# Side-chain swaps in a minibinder against LexA

The surface that this binder covered on the LexA repressor from Thermotogota was mostly loops, with polar side chains and prolines lying beside strand isoleucines. The binder was an 87-residue miniprotein that faced this patch with three helices. Every structure and binding outcome described here was predicted by computer, and none was measured.

Target sequence: MKKELTDRQKKILDFVLSYIDSHGYPPSIRDIARAFRITPRGAIVHLNALEKKGYLTRGKRARSIKVLNRSEAIRLPVVGTIAAGNAIEAIENPTEIIEVPKAMIKIGFDHFLLRVRGESMIEEHILDKDYVVIRKQNTANNGDIVAVLTNSNEATLKKIYIEPEKIILKPANSKMQPIELKPENVKILGKMVGVIRIYG

Starting binder: MSDEELKKESEEYVKRYEELMKKARETDDPEERKRIKEEAYIAYGNAVLGFGLMKNDKKLKEELIKKAKKLYKKEEKLEEEAEKRRQ

This is the structural model for those sequences.
Amino acid sequence: MKKELTDRQKKILDFVLSYIDSHGYPPSIRDIARAFRITPRGAIVHLNALEKKGYLTRGKRARSIKVLNRSEAIRLPVVGTIAAGNAIEAIENPTEIIEVPKAMIKIGFDHFLLRVRGESMIEEHILDKDYVVIRKQNTANNGDIVAVLTNSNEATLKKIYIEPEKIILKPANSKMQPIELKPENVKILGKMVGVIRIYG
Amino acid sequence: MSDEELKKESEEYVKRYEELMKKARETDDPEERKRIKEEAYIAYGNAVLGFGLMKNDKKLKEELIKKAKKLYKKEEKLEEEAEKRRQ
């Protein structure tokens, strides 16, 4: 069970994480002292508190900080709204950010969020106003749920079935009809890898 | 992705399609053979999808798709002949 951080301790932990992400190794005590304009002894006091609270460990060597239980959430932008049978209402400068579990993310791929509008995927338990996590990719396997662009710039969220001479886009709604297209007329924007529903 | 990256990736899918169709013809178990062919068709479909995303050389794009479709027809004929020999 992790203990609550003070604002100062949170800022120092964030710096350590950012430093590791940008350099590939942890900051030294002097790097921390310089960044926060404090003495090396002051930096050690904060590091000791973080260690006692279970956020990191460190040894006696320089750059020995190891962050424990690094954030399991990734910040992703909401880049538009996807509606059944309509174009994606893209946001040119997306500002809405939602944190998603790291387990939804595949390393080496770009991800983004779309807001769902409509009921074409209701039988897959994807509802109006849900957020879907999209892994950006150009390919798919049969049964994947994909964000896909068709020949008239209509974007939709559908189950995809790939056959040699046609692509079948099937809604998860028995009241709606599948769409069949030639593969060369289909652009896969990405695969849905998660759904987030916020009750607020 | 650039057109060159799309072409390379799609050509890898074409190669996988050929390999899987050959493997299917060499597989005696009908259920395993069916599963291998389904994987092959997905690879072929992804190849054509990828070629279809190319935008800088429309003539090359059309030639690559046409070549892939010709290969598909060739592989289907080979599969028909293999099926006759199994009966």

Each variant made one swap in the current lead, the best binder up to that point.

## Around the target's prolines and Asn142

The first variant changed binder tyrosine 72 to arginine. On helix 3, the tyrosine had rested against target Pro164 and Glu165. Relative to the starting binder, the swap seemed to disfavor complex formation in the prediction. The arginine could not be placed reliably, but a flexible, charged chain may have been a poor substitute for an aromatic ring against proline.

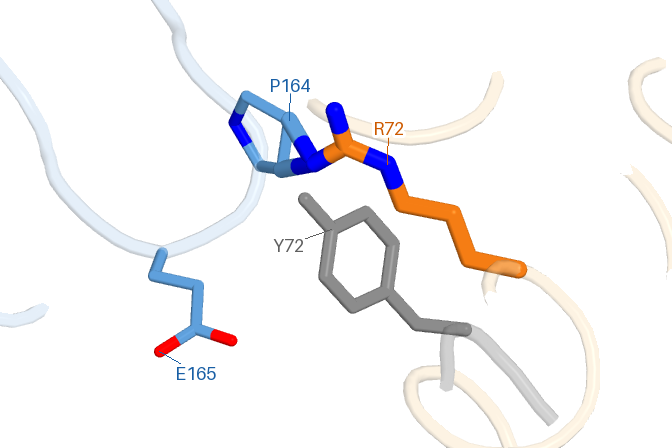
Binder tyrosine 72 to arginine, with the old side chain in gray, the new one in orange, and target Pro164 and Glu165 in blue. Throughout, dashed lines are the polar contacts of just the one model drawn; the text counts only contacts that most of the models share.

On helix 2, isoleucine 42 to phenylalanine replaced a side chain that had leaned on target Asn142. The takeaway was that predicted binding deteriorated. No dependable arrangement of the complex emerged, so crowding of the target loop by the larger ring was only a possible explanation.

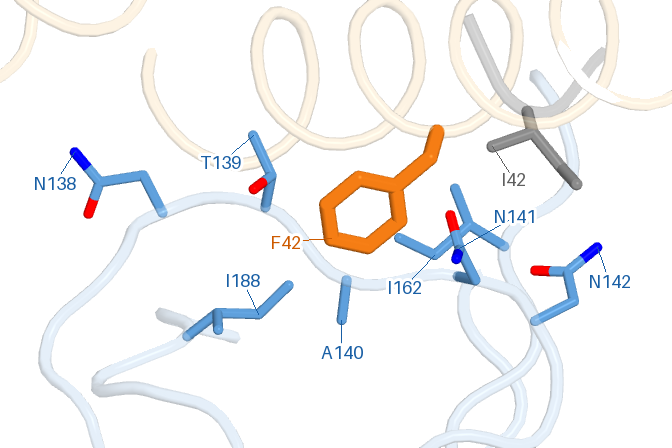
Binder isoleucine 42 to phenylalanine, shown with target Asn138 through Asn142, Ile162 and Ile188.

Farther along helix 2, valine 48 to leucine altered a residue that had touched target Pro183. Following this swap, the modelled complex was far more stable, and the variant became the current lead. Leu48 still met Pro183, while binder Leu49 traded that proline for target Ile188 and binder Ile65 reached target Glu184. The longer hydrophobic side chain may have covered the proline better and let its neighbors settle differently.

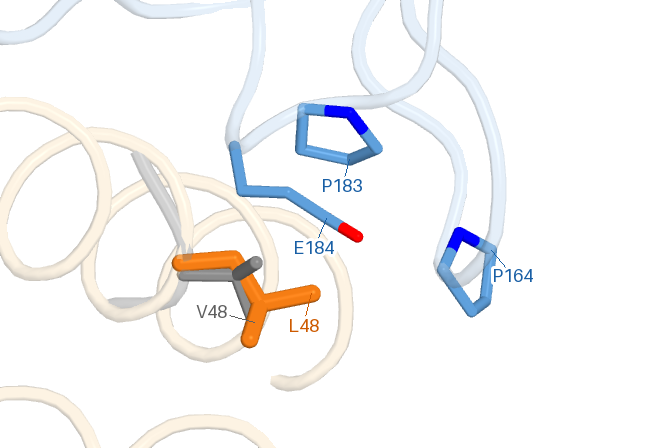
Binder valine 48 to leucine, beside target Pro164, Pro183 and Glu184.

Tyrosine 72 to alanine removed the binder ring that had lain against target Pro164 and Glu165. Given this swap, the binder was expected to bind worse than the current lead. Ala72 made no lasting contact with the target, presumably because a methyl group could not span the gap.

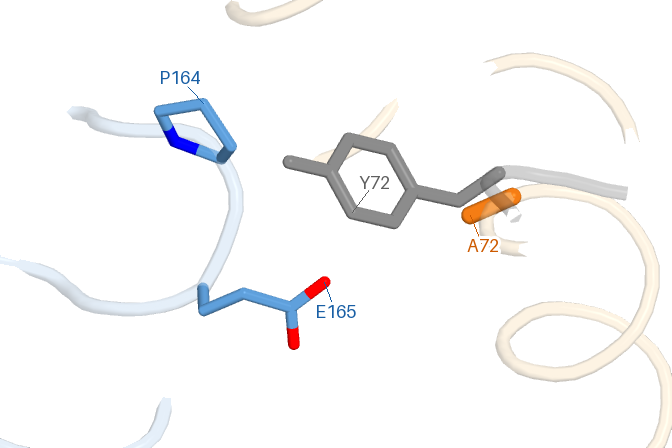
Binder tyrosine 72 to alanine, opposite target Pro164 and Glu165.

Alanine 68 to leucine enlarged a helix 3 residue that had no consistent contact with the target. Once it was in the sequence, computed affinity was lower. Leu68 found no partner on the target either, and binder Ile65 lost touch with target Glu184. The added bulk may have disturbed how this helix sat.

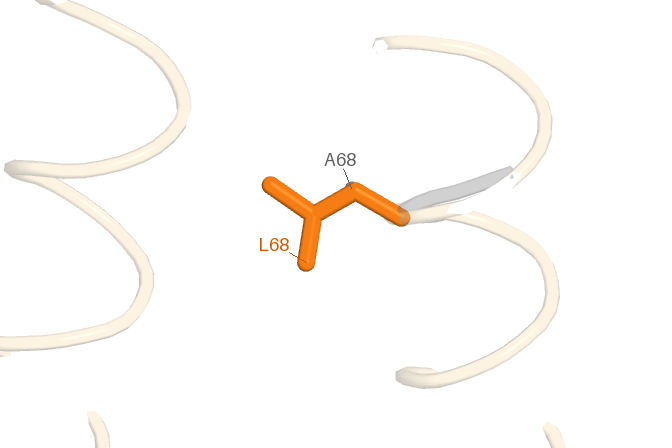
Binder alanine 68 to leucine, with no target residue near enough to draw.

Isoleucine 42 to valine trimmed the binder side chain next to target Asn142. Compared with the current lead, this swap was predicted to favor complex formation, and it was carried forward with Leu48. Val42 only grazed target Ala140, Asn141, Asn142 and Ile162. Together with the phenylalanine result, this suggested a tight spot where a smaller side chain fitted more easily.

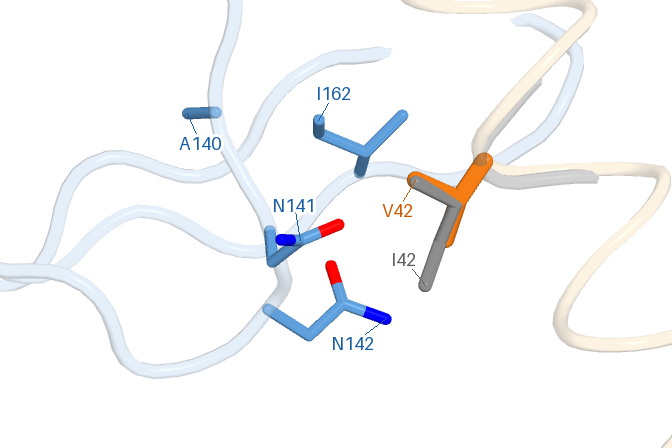
Binder isoleucine 42 to valine, near target Ala140, Asn141, Asn142 and Ile162.

## Target Pro183, Glu184 and the neighboring strands

Isoleucine 65 to arginine put a positive charge on helix 3, where the isoleucine had pressed against target Glu184. The upshot was weaker predicted binding. Arg65 only brushed the glutamate, and the salt bridge from binder Lys69 to that residue disappeared, although binder Leu49 regained target Pro183. An opposite charge nearby does not guarantee an ion pair, and this one apparently disrupted an existing pair.

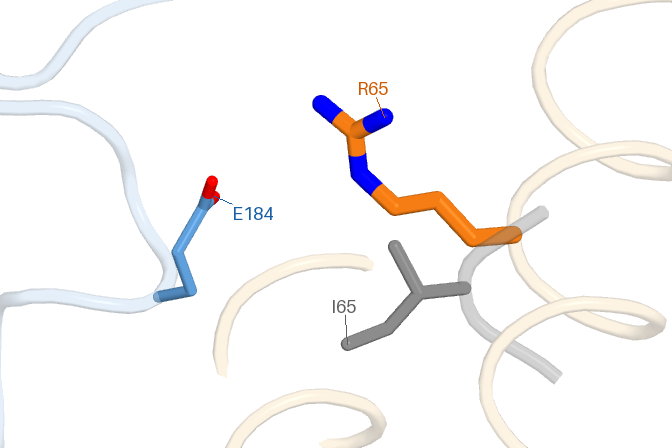
Binder isoleucine 65 to arginine, next to target Glu184.

Leucine 48 to aspartate changed the binder residue covering target Pro183. After the swap, the computed complex was far less stable. Its geometry was too uncertain for contacts to be read. A likely reason was the cost of stripping water from a carboxylate against a proline ring, which offers no hydrogen bond donor in return.

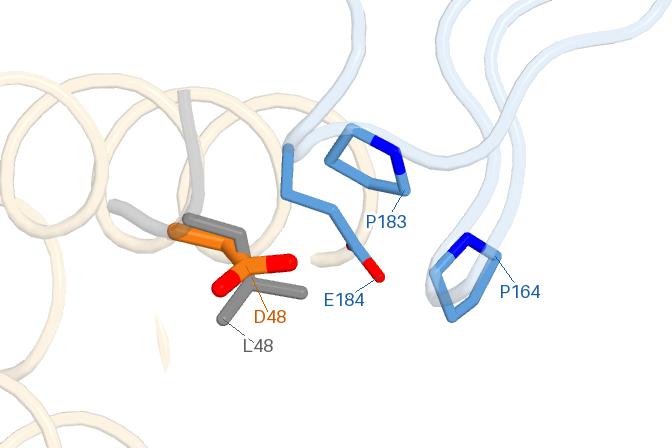
Binder leucine 48 to aspartate, with target Pro164, Pro183 and Glu184.

Next door, binder leucine 49 to methionine replaced a side chain nestled against target Ile167, Val186 and Ile188. With this swap, the design was predicted to bind better, and it became the current lead, retaining Val42 and Leu48. Met49 kept target Ile167 and Val186, gave up Ile188, and reached Ile160 and Pro183. Binder Leu6 also came against target Asn138. The unbranched, flexible methionine probably followed the shape of this hydrophobic patch more closely.

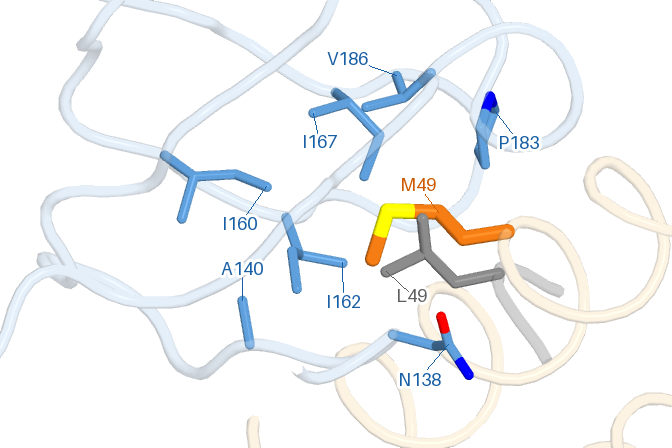
Binder leucine 49 to methionine, among target Ile160, Ile162, Ile167, Pro183 and Val186.

Glycine 52 to tyrosine added a large ring where helix 2 had just skimmed target Glu184. With tyrosine in place, predicted affinity was much lower. The variant had no trustworthy bound structure. Glycine lets a helix approach its partner closely, and there may simply have been no room for the ring.

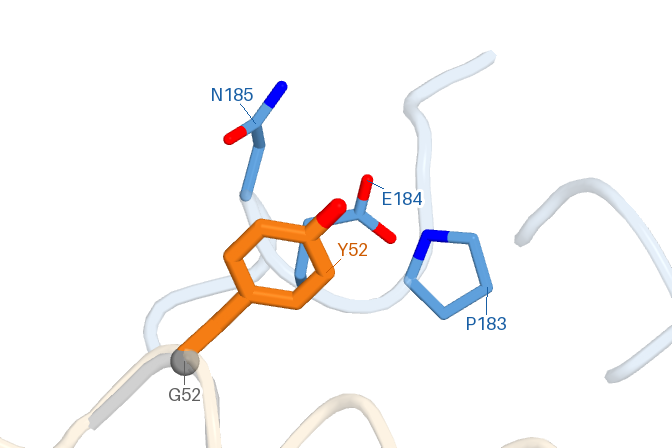
Binder glycine 52 to tyrosine, laid onto the earlier design's pose beside target Pro183, Glu184 and Asn185.

## Binder helix 1 and the rim of the site

Glutamate 9 to histidine changed a helix 1 residue in faint contact with target Asn138 and Thr139. Relative to the current lead, the swap seemed to leave modelled complex formation about the same, and it was not kept. His9 lightly touched only Thr139, suggesting that neither side chain contributed much.

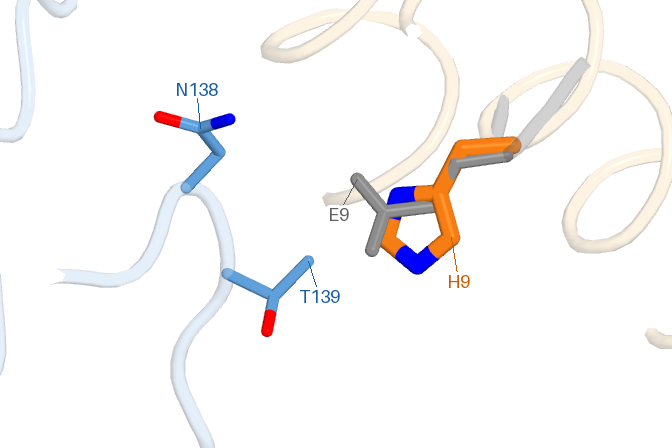
Binder glutamate 9 to histidine, near target Asn138 and Thr139.

Tyrosine 72 to asparagine put a small amide in place of the binder ring on target Pro164 and Glu165. The verdict was that predicted binding worsened. Asn72 held no steady contact, and binder Tyr44 also came away from Pro164. Since arginine and alanine had fallen short too, the broad aromatic face was probably what mattered here.

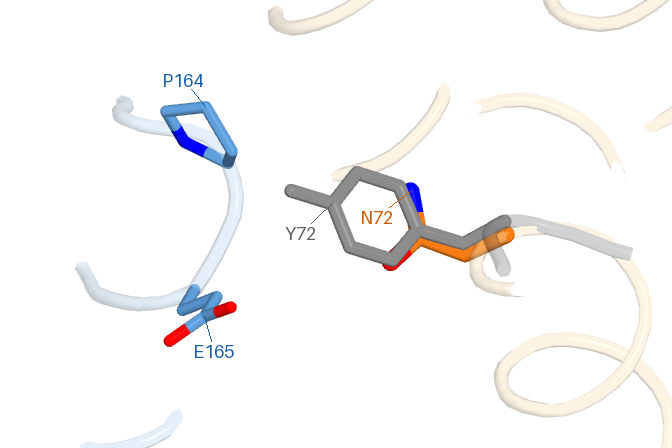
Binder tyrosine 72 to asparagine, shown with target Pro164 and Glu165.

Glutamate 26 to lysine reversed a charge on helix 1, at a position that had not engaged the target. Following the swap, the modelled complex was about equally stable, and the current lead stayed as it was. Lys26 also remained off the interface, where its charge presumably mattered little.

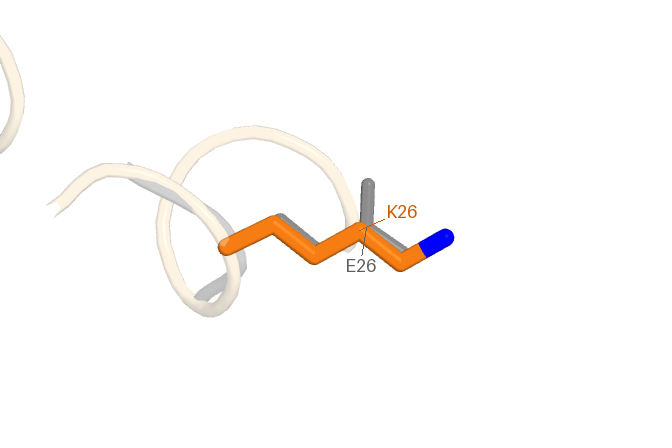
Binder glutamate 26 to lysine, with no target residue close enough to show.

## Binder helix 2 against the target loops

Binder leucine 53 to phenylalanine replaced a side chain lying against target Asn138 and Lys187. Given the ring, the binder was expected to hold the target less well. Phe53 kept Lys187 but lost Asn138, while binder Met49 picked up target Ile162 and Ile188. The rigid ring may have fitted between the loops less neatly, at a cost that the new contacts did not repay.

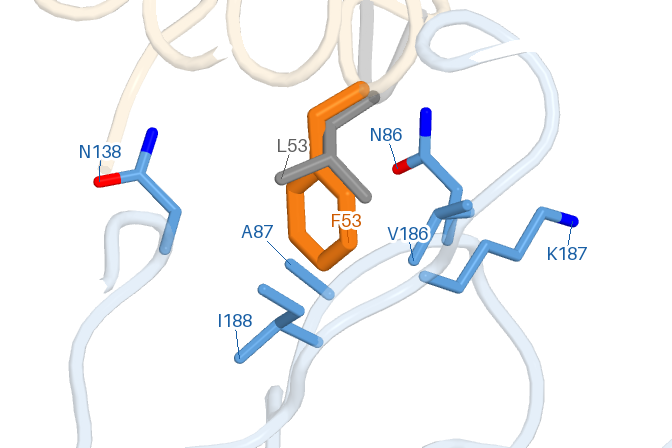
Binder leucine 53 to phenylalanine, near target Asn86, Asn138, Val186, Lys187 and Ile188.

Glycine 45 to serine added a small polar side chain where the binder had made glancing contact with target Ile162 and Pro183. Once serine was present, computed affinity was lower. Ser45 formed a hydrogen bond to the backbone of target Glu163, but binder Met49 lost target Ile160. Even this small addition may have held the helix away from the hydrophobic patch.

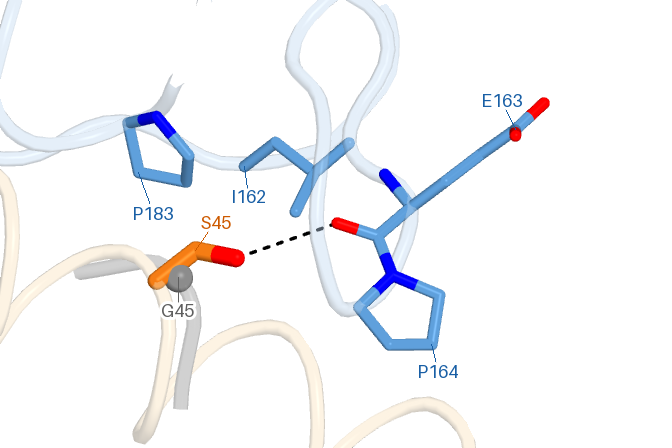
Binder glycine 45 to serine, with target Ile162, Glu163, Pro164 and Pro183.

Asparagine 46 to serine shortened a binder residue that had rested on target Thr139 and hydrogen bonded to the backbone of target Ala140. Against the current lead, the swap was predicted to strongly disfavor complex formation. Ser46 scarcely reached target Thr139, Ala140 and Ile162, and the hydrogen bond was gone. Binder Leu6 lost target Asn138, and binder Met49 exchanged target Ile160 for Ile188. Serine was probably too short to anchor the helix to this loop.

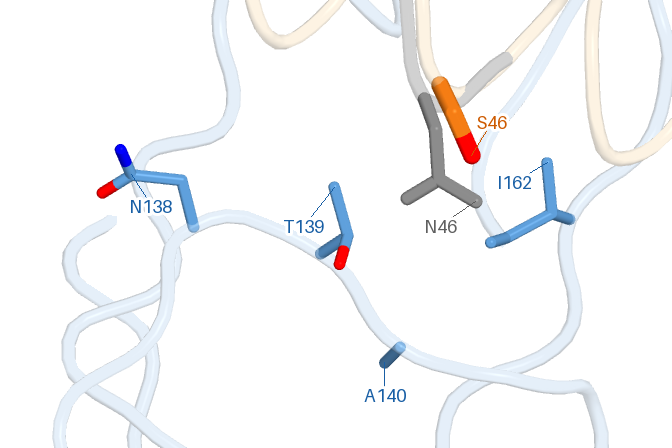
Binder asparagine 46 to serine, beside target Asn138, Thr139, Ala140 and Ile162.

## The whole interface

The best design combined valine 48 to leucine, isoleucine 42 to valine and leucine 49 to methionine. It was predicted to bind far better than the starting binder, and its interface was modelled with confidence.

Final binder: MSDEELKKESEEYVKRYEELMKKARETDDPEERKRIKEEAYVAYGNALMGFGLMKNDKKLKEELIKKAKKLYKKEEKLEEEAEKRRQ

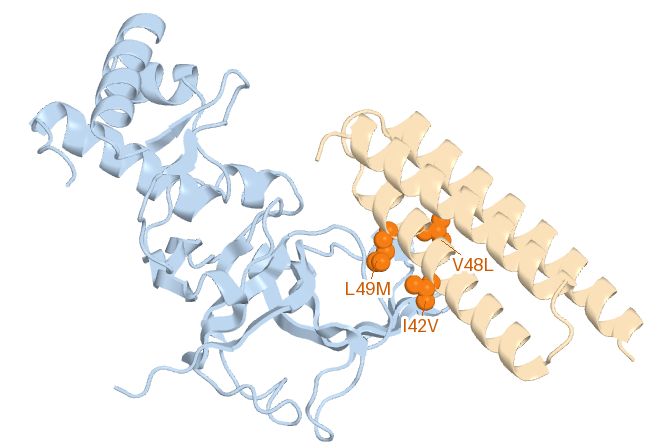
The final complex, with the target in pale blue, the binder in pale orange, and side chains that differ from the start as orange spheres.

The predictions favored an interface centered on binder helix 2, with leucine at 48 against target Pro183, a flexible hydrophobic methionine at 49 reaching the target's strand isoleucines, and asparagine at 46 bonding to the backbone of target Ala140. Around that center, they favored an aromatic ring at binder position 72 against target Pro164, leucine at 53, and binder Ile65 and Lys69 together at target Glu184. Binder Leu6, Tyr13, Tyr41 and Tyr44 also made contacts but, like Lys69, were never varied.

Small residues were preferred where space appeared limited, with valine at binder position 42 and glycine at 45 and 52. The predictions argued against extra bulk at those positions or at 53 and 68, against aspartate at 48 or arginine at 65, and against shortening the side chains at 46 and 72.